# Designing a minibinder for a SnoaL-like polyketide cyclase

The target is a SnoaL-like polyketide cyclase from Planktomarina temperata.

Target sequence: MVLSSVKSALNNALVRDSMNCNTFRLKQWWRIIMTAEEIVMGGYAAFGSGDMEALGKIYHPECKTTFHGSHALGGEYVGFQDLLTNMLARLNDAWPGFNLSVDKVVSDDTNVCVFCTFTADGGLSGKGVHSFVVENGLEVSFDLYWDSAYWAEHCKI

Starting binder: SPLDEILAKFSPEDREEFEKLASDFAKAREDYHKNRGDYDKTVTDFAKASIKMEDFFDKMDAKNA

Predicted complex (target, then binder):
């Protein structure tokens, strides 16, 4: 049953999208059957394992990331290289021992809301939501909604 | 069907590999959605299965280039 559902979904995607009925680009057709939630959660697996090359592949080149808050990492980042270099790579500097776990995911065809618990050294703990928009298998926007007063108070940088 | 037409062009070995990888992906996808409280393992397994399918399609695209 599960195998037939994957083949049926792939075939339906091929029929629905005439631009992608090209027999030379099977990889693009595969991407179409992945849901927005599945794309985003693959990113969390890549982030958790430190695979930044894999993580970067799911970002649109102009993906706008907004870390809401007035702490050192608060602001906007455009594209994955900016996000990686100026935000993701600095999380442990800002909050030594930083860790993230996923509590719940709520999504529709294009929107994914990931409910997270964040922890760090010194007994720090807080809740937040990461909000993504996915278009054509790529993240095009990423918004972080943390308890900004709490994390700003404890930010080391 | 468009998928059957594509698969008909595969060697028997490549068709068998497609069926295995698609089955593994479908199982991992089902496990992810069934076990949503265990995101670390199910997401990792699902991501690995997806990458293997992507690599397979890259291989097939190269053969058709």

All structures and binding outcomes here are computational predictions, and none has been measured.

## Helices 2 and 3 against the target's tryptophans

The first step, F57Y, is predicted to be neutral. In binder helix 3, F57 rests against target L26, K27 and W30, while the tyrosine keeps only L26. The model tolerates the added hydroxyl but finds no advantage in it, so F57 stays.

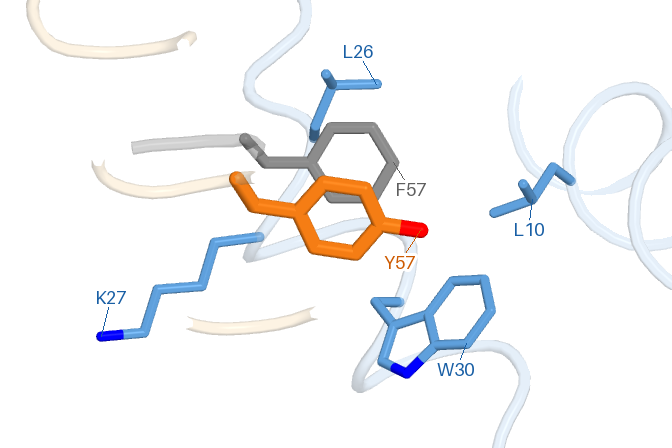
F57Y beside target L10, L26, K27 and W30, with the old side chain gray, the new one orange and target residues blue. These views use one predicted model apiece and draw its polar contacts as dashes; only those that persist from model to model count as bonds in the text.

A26G+R29K+M53V scores about level with the starting design. In helix 2, glycine gives up most of A26's contact with target V2 and V6. K29 keeps the arginine's salt bridge to target E38 but loses its hydrogen bond to the backbone of target I33. In helix 3, valine meets target W30 as methionine did. None of these mutations is kept.

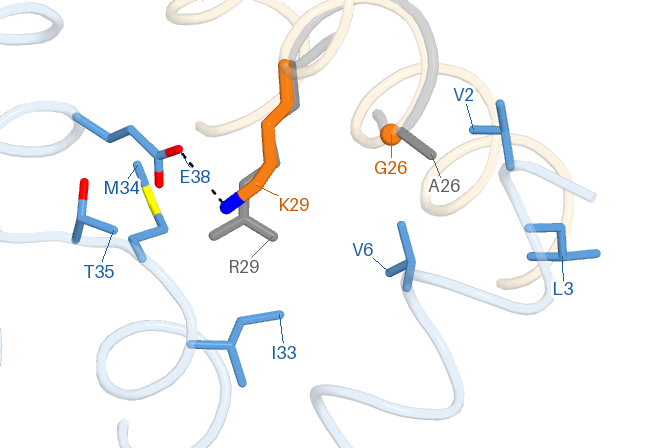
R29K and A26G with target V2, L3, V6, I33, M34 and E38.

A22W+F57I brings a large predicted gain. A22, in helix 2, only grazes target L3 and V6, whereas tryptophan spreads across target V2, V6, W29 and I33 and hydrogen bonds to S5. I57 keeps the phenylalanine's partners and adds target W29, and binder D4 forms a salt bridge with target K7. Fuller coverage of this hydrophobic surface probably helps, though the step cannot divide the credit between the mutations. This becomes the best design so far.

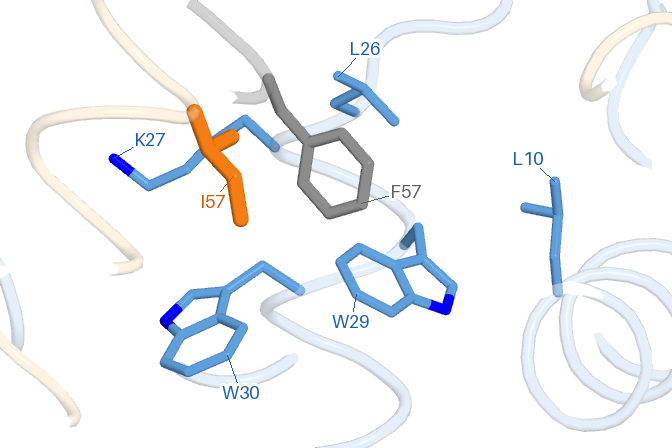
F57I among target L10, L26, K27, W29 and W30.

P2D+W22I scores below that design. In helix 1, aspartate keeps the proline's contact with target C21 but loses L14. Of the tryptophan's partners, I22 retains only target V6. Binder R15 also ends up near target K7, pairing like charges. Any of these changes could contribute, and P2 and W22 stay.

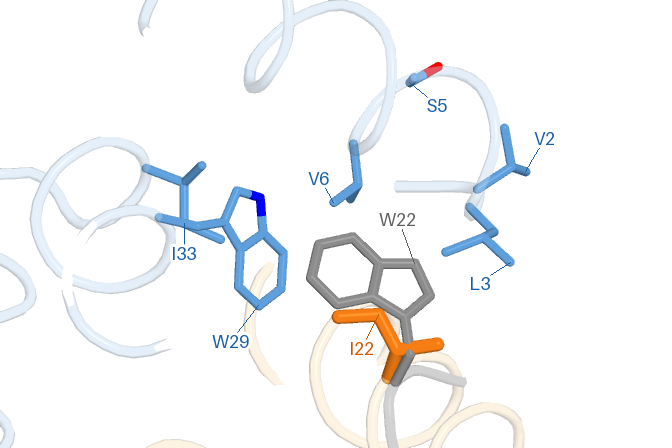
W22I with target V2, L3, S5, V6, W29 and I33.

H33R+A47M+M60A is predicted to be harmful. In helix 2, arginine replaces the histidine's hydrogen bond and packing against target E38 with a salt bridge. In helix 3, M47 reaches target G42 and A45, which alanine hardly meets, and A60 loses a faint contact with target L26. The contacts offer no clear reason for the loss, and the set is dropped.

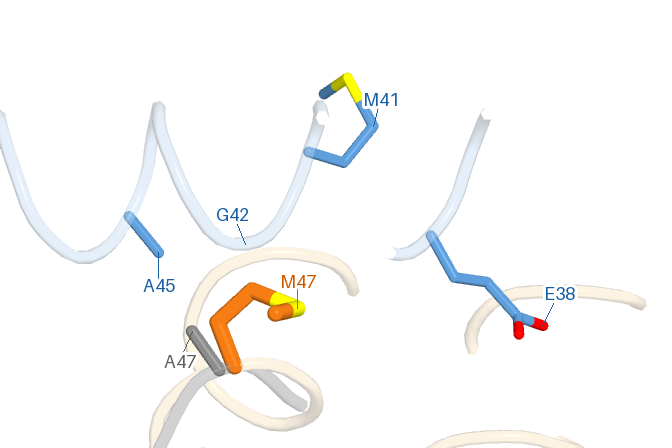
A47M beside target E38, M41, G42 and A45.

With W22I+I57Y, the binder is far less likely to bind, by the model. I22 touches target L3, V6 and W30 but lacks the tryptophan's hydrogen bond to S5 and its contacts with W29 and I33. Y57 also lets go of target W29, and binder D4 loses its salt bridge. Leaving W29 less covered may be part of the cost. Neither mutation is kept.

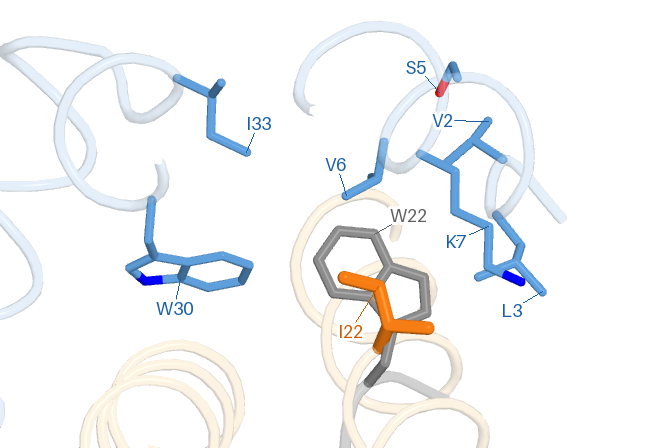
W22I with target V2, L3, S5, V6, K7, W30 and I33.

## Helix 1 and the far end of helix 3

L3G is predicted to be beneficial. Binder L3 lies against target V6, K7 and L10, while glycine offers a backbone hydrogen bond to target N11. Binder L7 now takes over the contacts with K7 and L10, and W22 reaches target A9. Removing the side chain seems to let helix 1 settle differently, with a neighbor supplying the hydrophobic contact. G3 joins the best design so far.

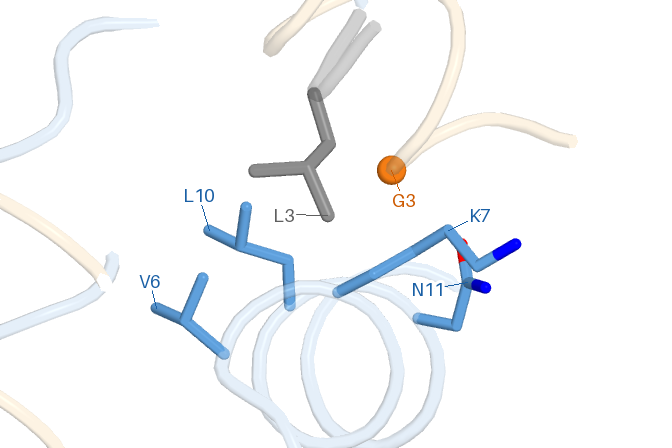
L3G beside target V6, K7, L10 and N11.

A47M+I57Y gives a large predicted loss. M47 again reaches target G42 and A45, and Y57 touches the same residues as isoleucine: target L26, K27, W29 and W30. Elsewhere, binder W22 loses contact with target S5, and binder E54 with target W30. These modest changes hardly account for so large a drop, and both mutations are discarded.

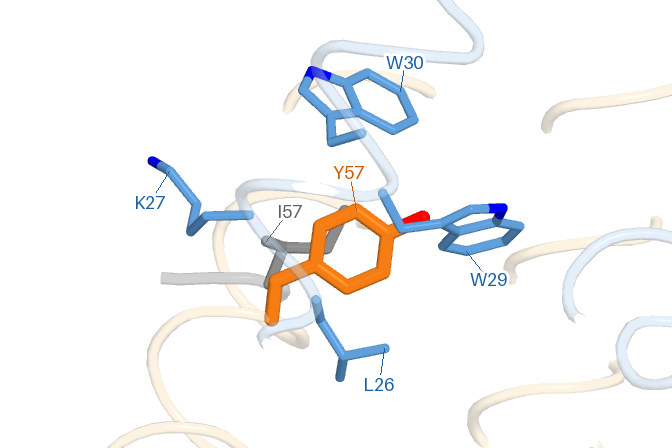
I57Y among target L26, K27, W29 and W30.

I57Y alone also scores far below the best design so far, so it needs no help from M47 to do damage. The tyrosine loses target K27, binder F18 loses target W29, and W22 loses target S5 and A9. A bulky ring may fit here less well than a compact, branched side chain, disturbing helix 2 next door. That would agree with the first step, where swapping one ring for another makes little difference. I57 stays.

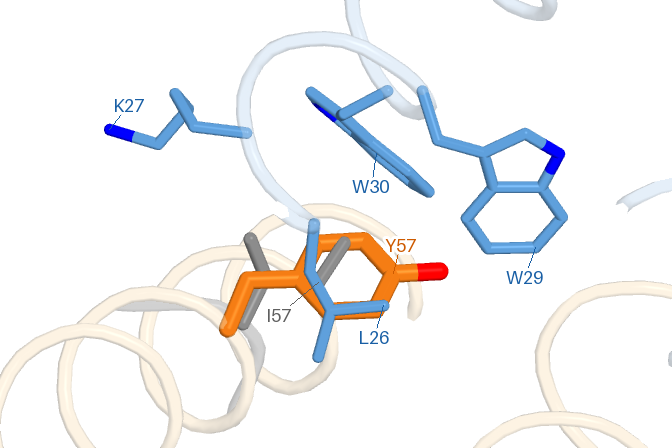
I57Y with target L26, K27, W29 and W30.

The next step, G3L+H33R+S50A, is predicted to be deleterious. Leucine reclaims target K7 and L10 from binder L7, and the backbone hydrogen bond to target N11 disappears. R33 again trades a hydrogen bond to target E38 for a salt bridge, while A50 in helix 3 touches target W30 as serine does. Undoing L3G is a plausible cause, although the other mutations may contribute. The set is rejected.

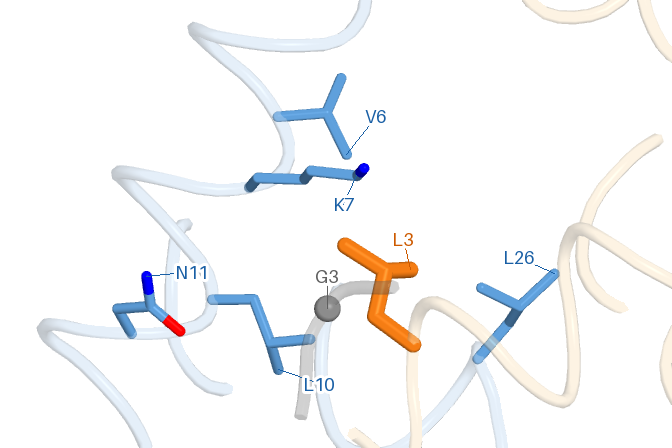
G3L with target V6, K7, L10, N11 and L26.

## Helix 2, from target W29 to E38

R29Y causes a large predicted loss. The arginine forms a salt bridge with target E38 and a hydrogen bond to the backbone of target I33. Tyrosine lies against target M1, L3 and E38 but makes neither bond. Since lysine keeps the salt bridge in an earlier neutral combination, positive charge looks like the important feature. R29 remains.

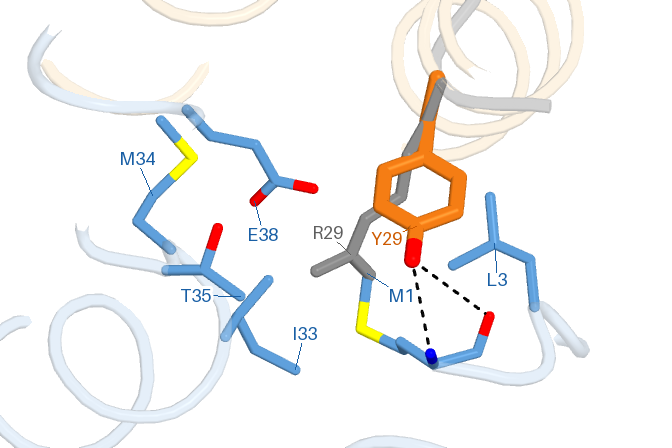
R29Y near target M1, L3, I33, M34, T35 and E38.

W22K+V43A makes binding less likely, by the model. Lysine finds no lasting partner where tryptophan covers target S5, V6, A9, W29 and I33, probably because a flexible, charged side chain suits this largely nonpolar patch poorly. In helix 3, alanine keeps little of the valine's contact with target M41 and A45. The binder shifts, losing the helix 1 bonds to target K7 and N11. Both mutations are dropped.

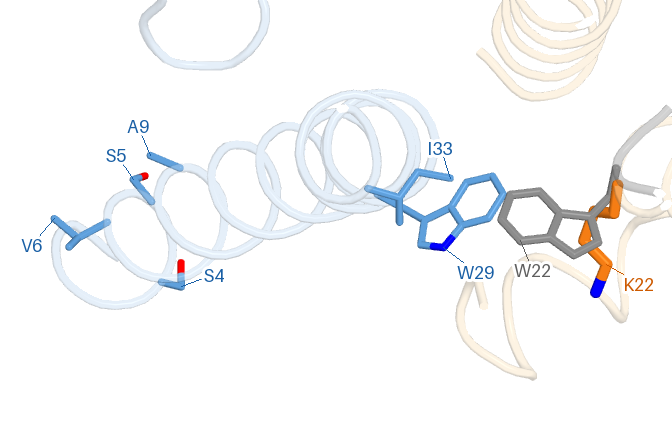
W22K with target S4, S5, V6, A9, W29 and I33.

E30L+H33Y+F46L scores above the best design so far and replaces it. In helix 2, E30 has no stable partner, while leucine reaches target M1. Y33 keeps the histidine's hydrogen bond to target E38 and also lies against that residue. In helix 3, L46 largely withdraws from the phenylalanine's contact with E38. The new packing along helix 2 may explain the predicted gain, but no mutation here is tested alone.

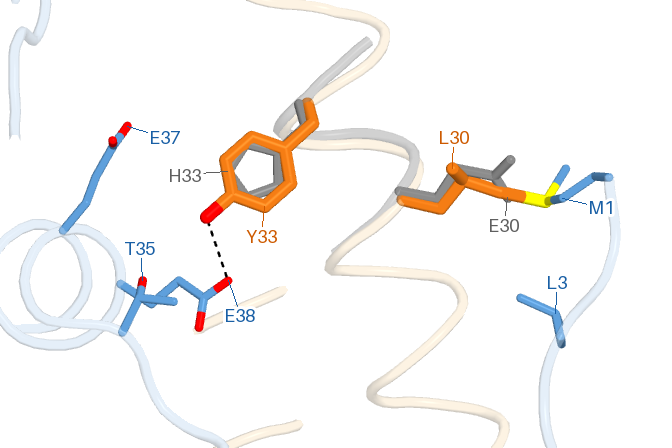
H33Y and E30L with target M1, L3, T35, E37 and E38.

## The binder's N-terminal region

D4N is predicted to be very harmful. The aspartate in helix 1 forms a salt bridge with target K7. Asparagine is similar in size but uncharged, and with it the model cannot place the binder reliably, so its contacts are unknown. The negative charge may help hold helix 1 in position. D4 stays.

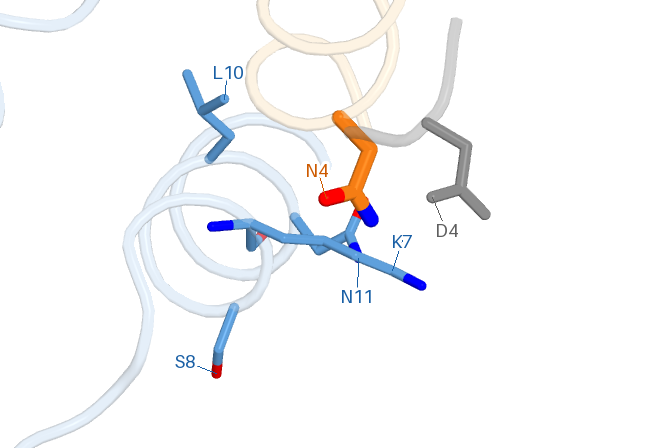
D4N, laid onto the earlier design's pose, with target K7, S8, L10 and N11.

S1N+D4E leaves the prediction essentially unchanged. At the binder's tip, serine only brushes target K7 and N11, while asparagine hydrogen bonds to N11. E4 touches target K7 without the aspartate's salt bridge. Keeping a negative charge nearby may be enough, or N1 may offset a loss. The pair is not carried forward.

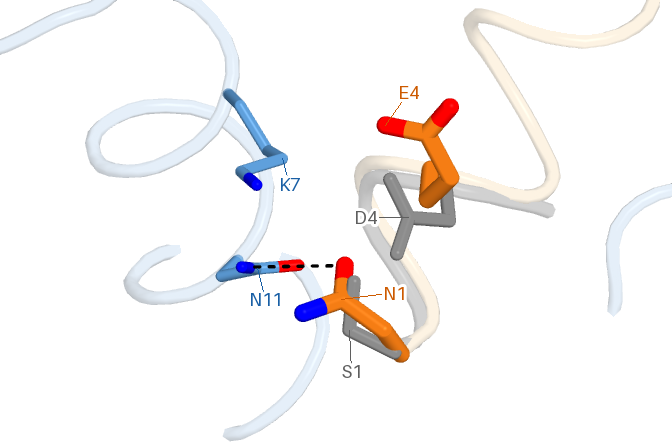
D4E and S1N beside target K7 and N11.

G3E+F10W+W22K scores far below the best design so far. E3 loses the glycine's hydrogen bond to target N11 and only skims target W29. In the loop after helix 1, W10 meets target L26 as phenylalanine does. K22 keeps only target W29 from the tryptophan's broad patch, and binder D4 loses its salt bridge. Disrupting helices 1 and 2 together probably explains the drop, and the mutations are discarded.

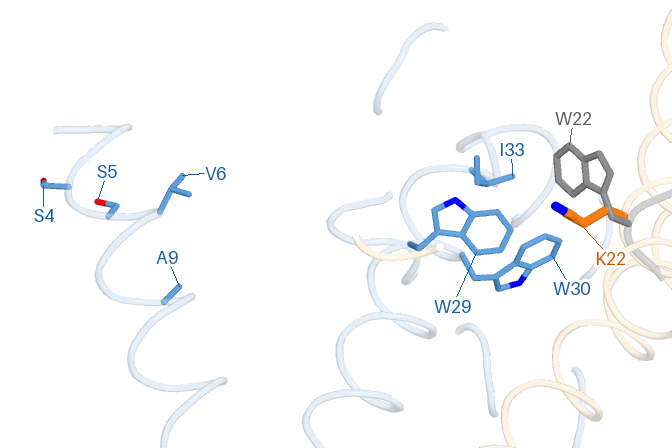
W22K with target S4, S5, V6, A9, W29, W30 and I33.

## The whole interface

The best design overall carries L3G+A22W+E30L+H33Y+F46L+F57I. It scores far above the starting design, and the model is confident in its interface.

Final binder: SPGDEILAKFSPEDREEFEKLWSDFAKARLDYYKNRGDYDKTVTDLAKASIKMEDFIDKMDAKNA

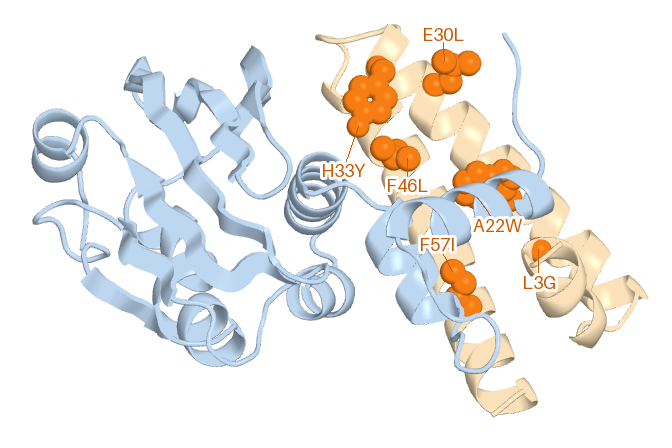
The final complex, with the target pale blue, the binder pale orange and side chains that differ from the start as orange spheres.

The predictions favor broad hydrophobic coverage of target V6, L26, W29, W30 and I33. Binder W22 supplies a large ring with a hydrogen bond donor, and I57 a compact, branched side chain, supported by F18, F25 and M53. Tyrosine in place of I57 is strongly disfavored. Every variant with isoleucine or lysine at 22 also scores lower, though each carries other mutations.

Around that core, the model favors complementary charges: an acidic residue at binder position 4 near target K7, and a basic one at 29 facing target E38. Glycine is preferred to leucine at 3, where the backbone meets target N11. L30, Y33 and L46 are favored as a group, while arginine at 33 appears only in lower-scoring combinations. Binder R36, Y39, D58 and D61 add contacts with target E37, the V102 to V105 strand, K27 and R25, respectively, but their importance is untested. The predictions argue against removing the charges at 4 and 29, or assuming that an extra contact always improves a design.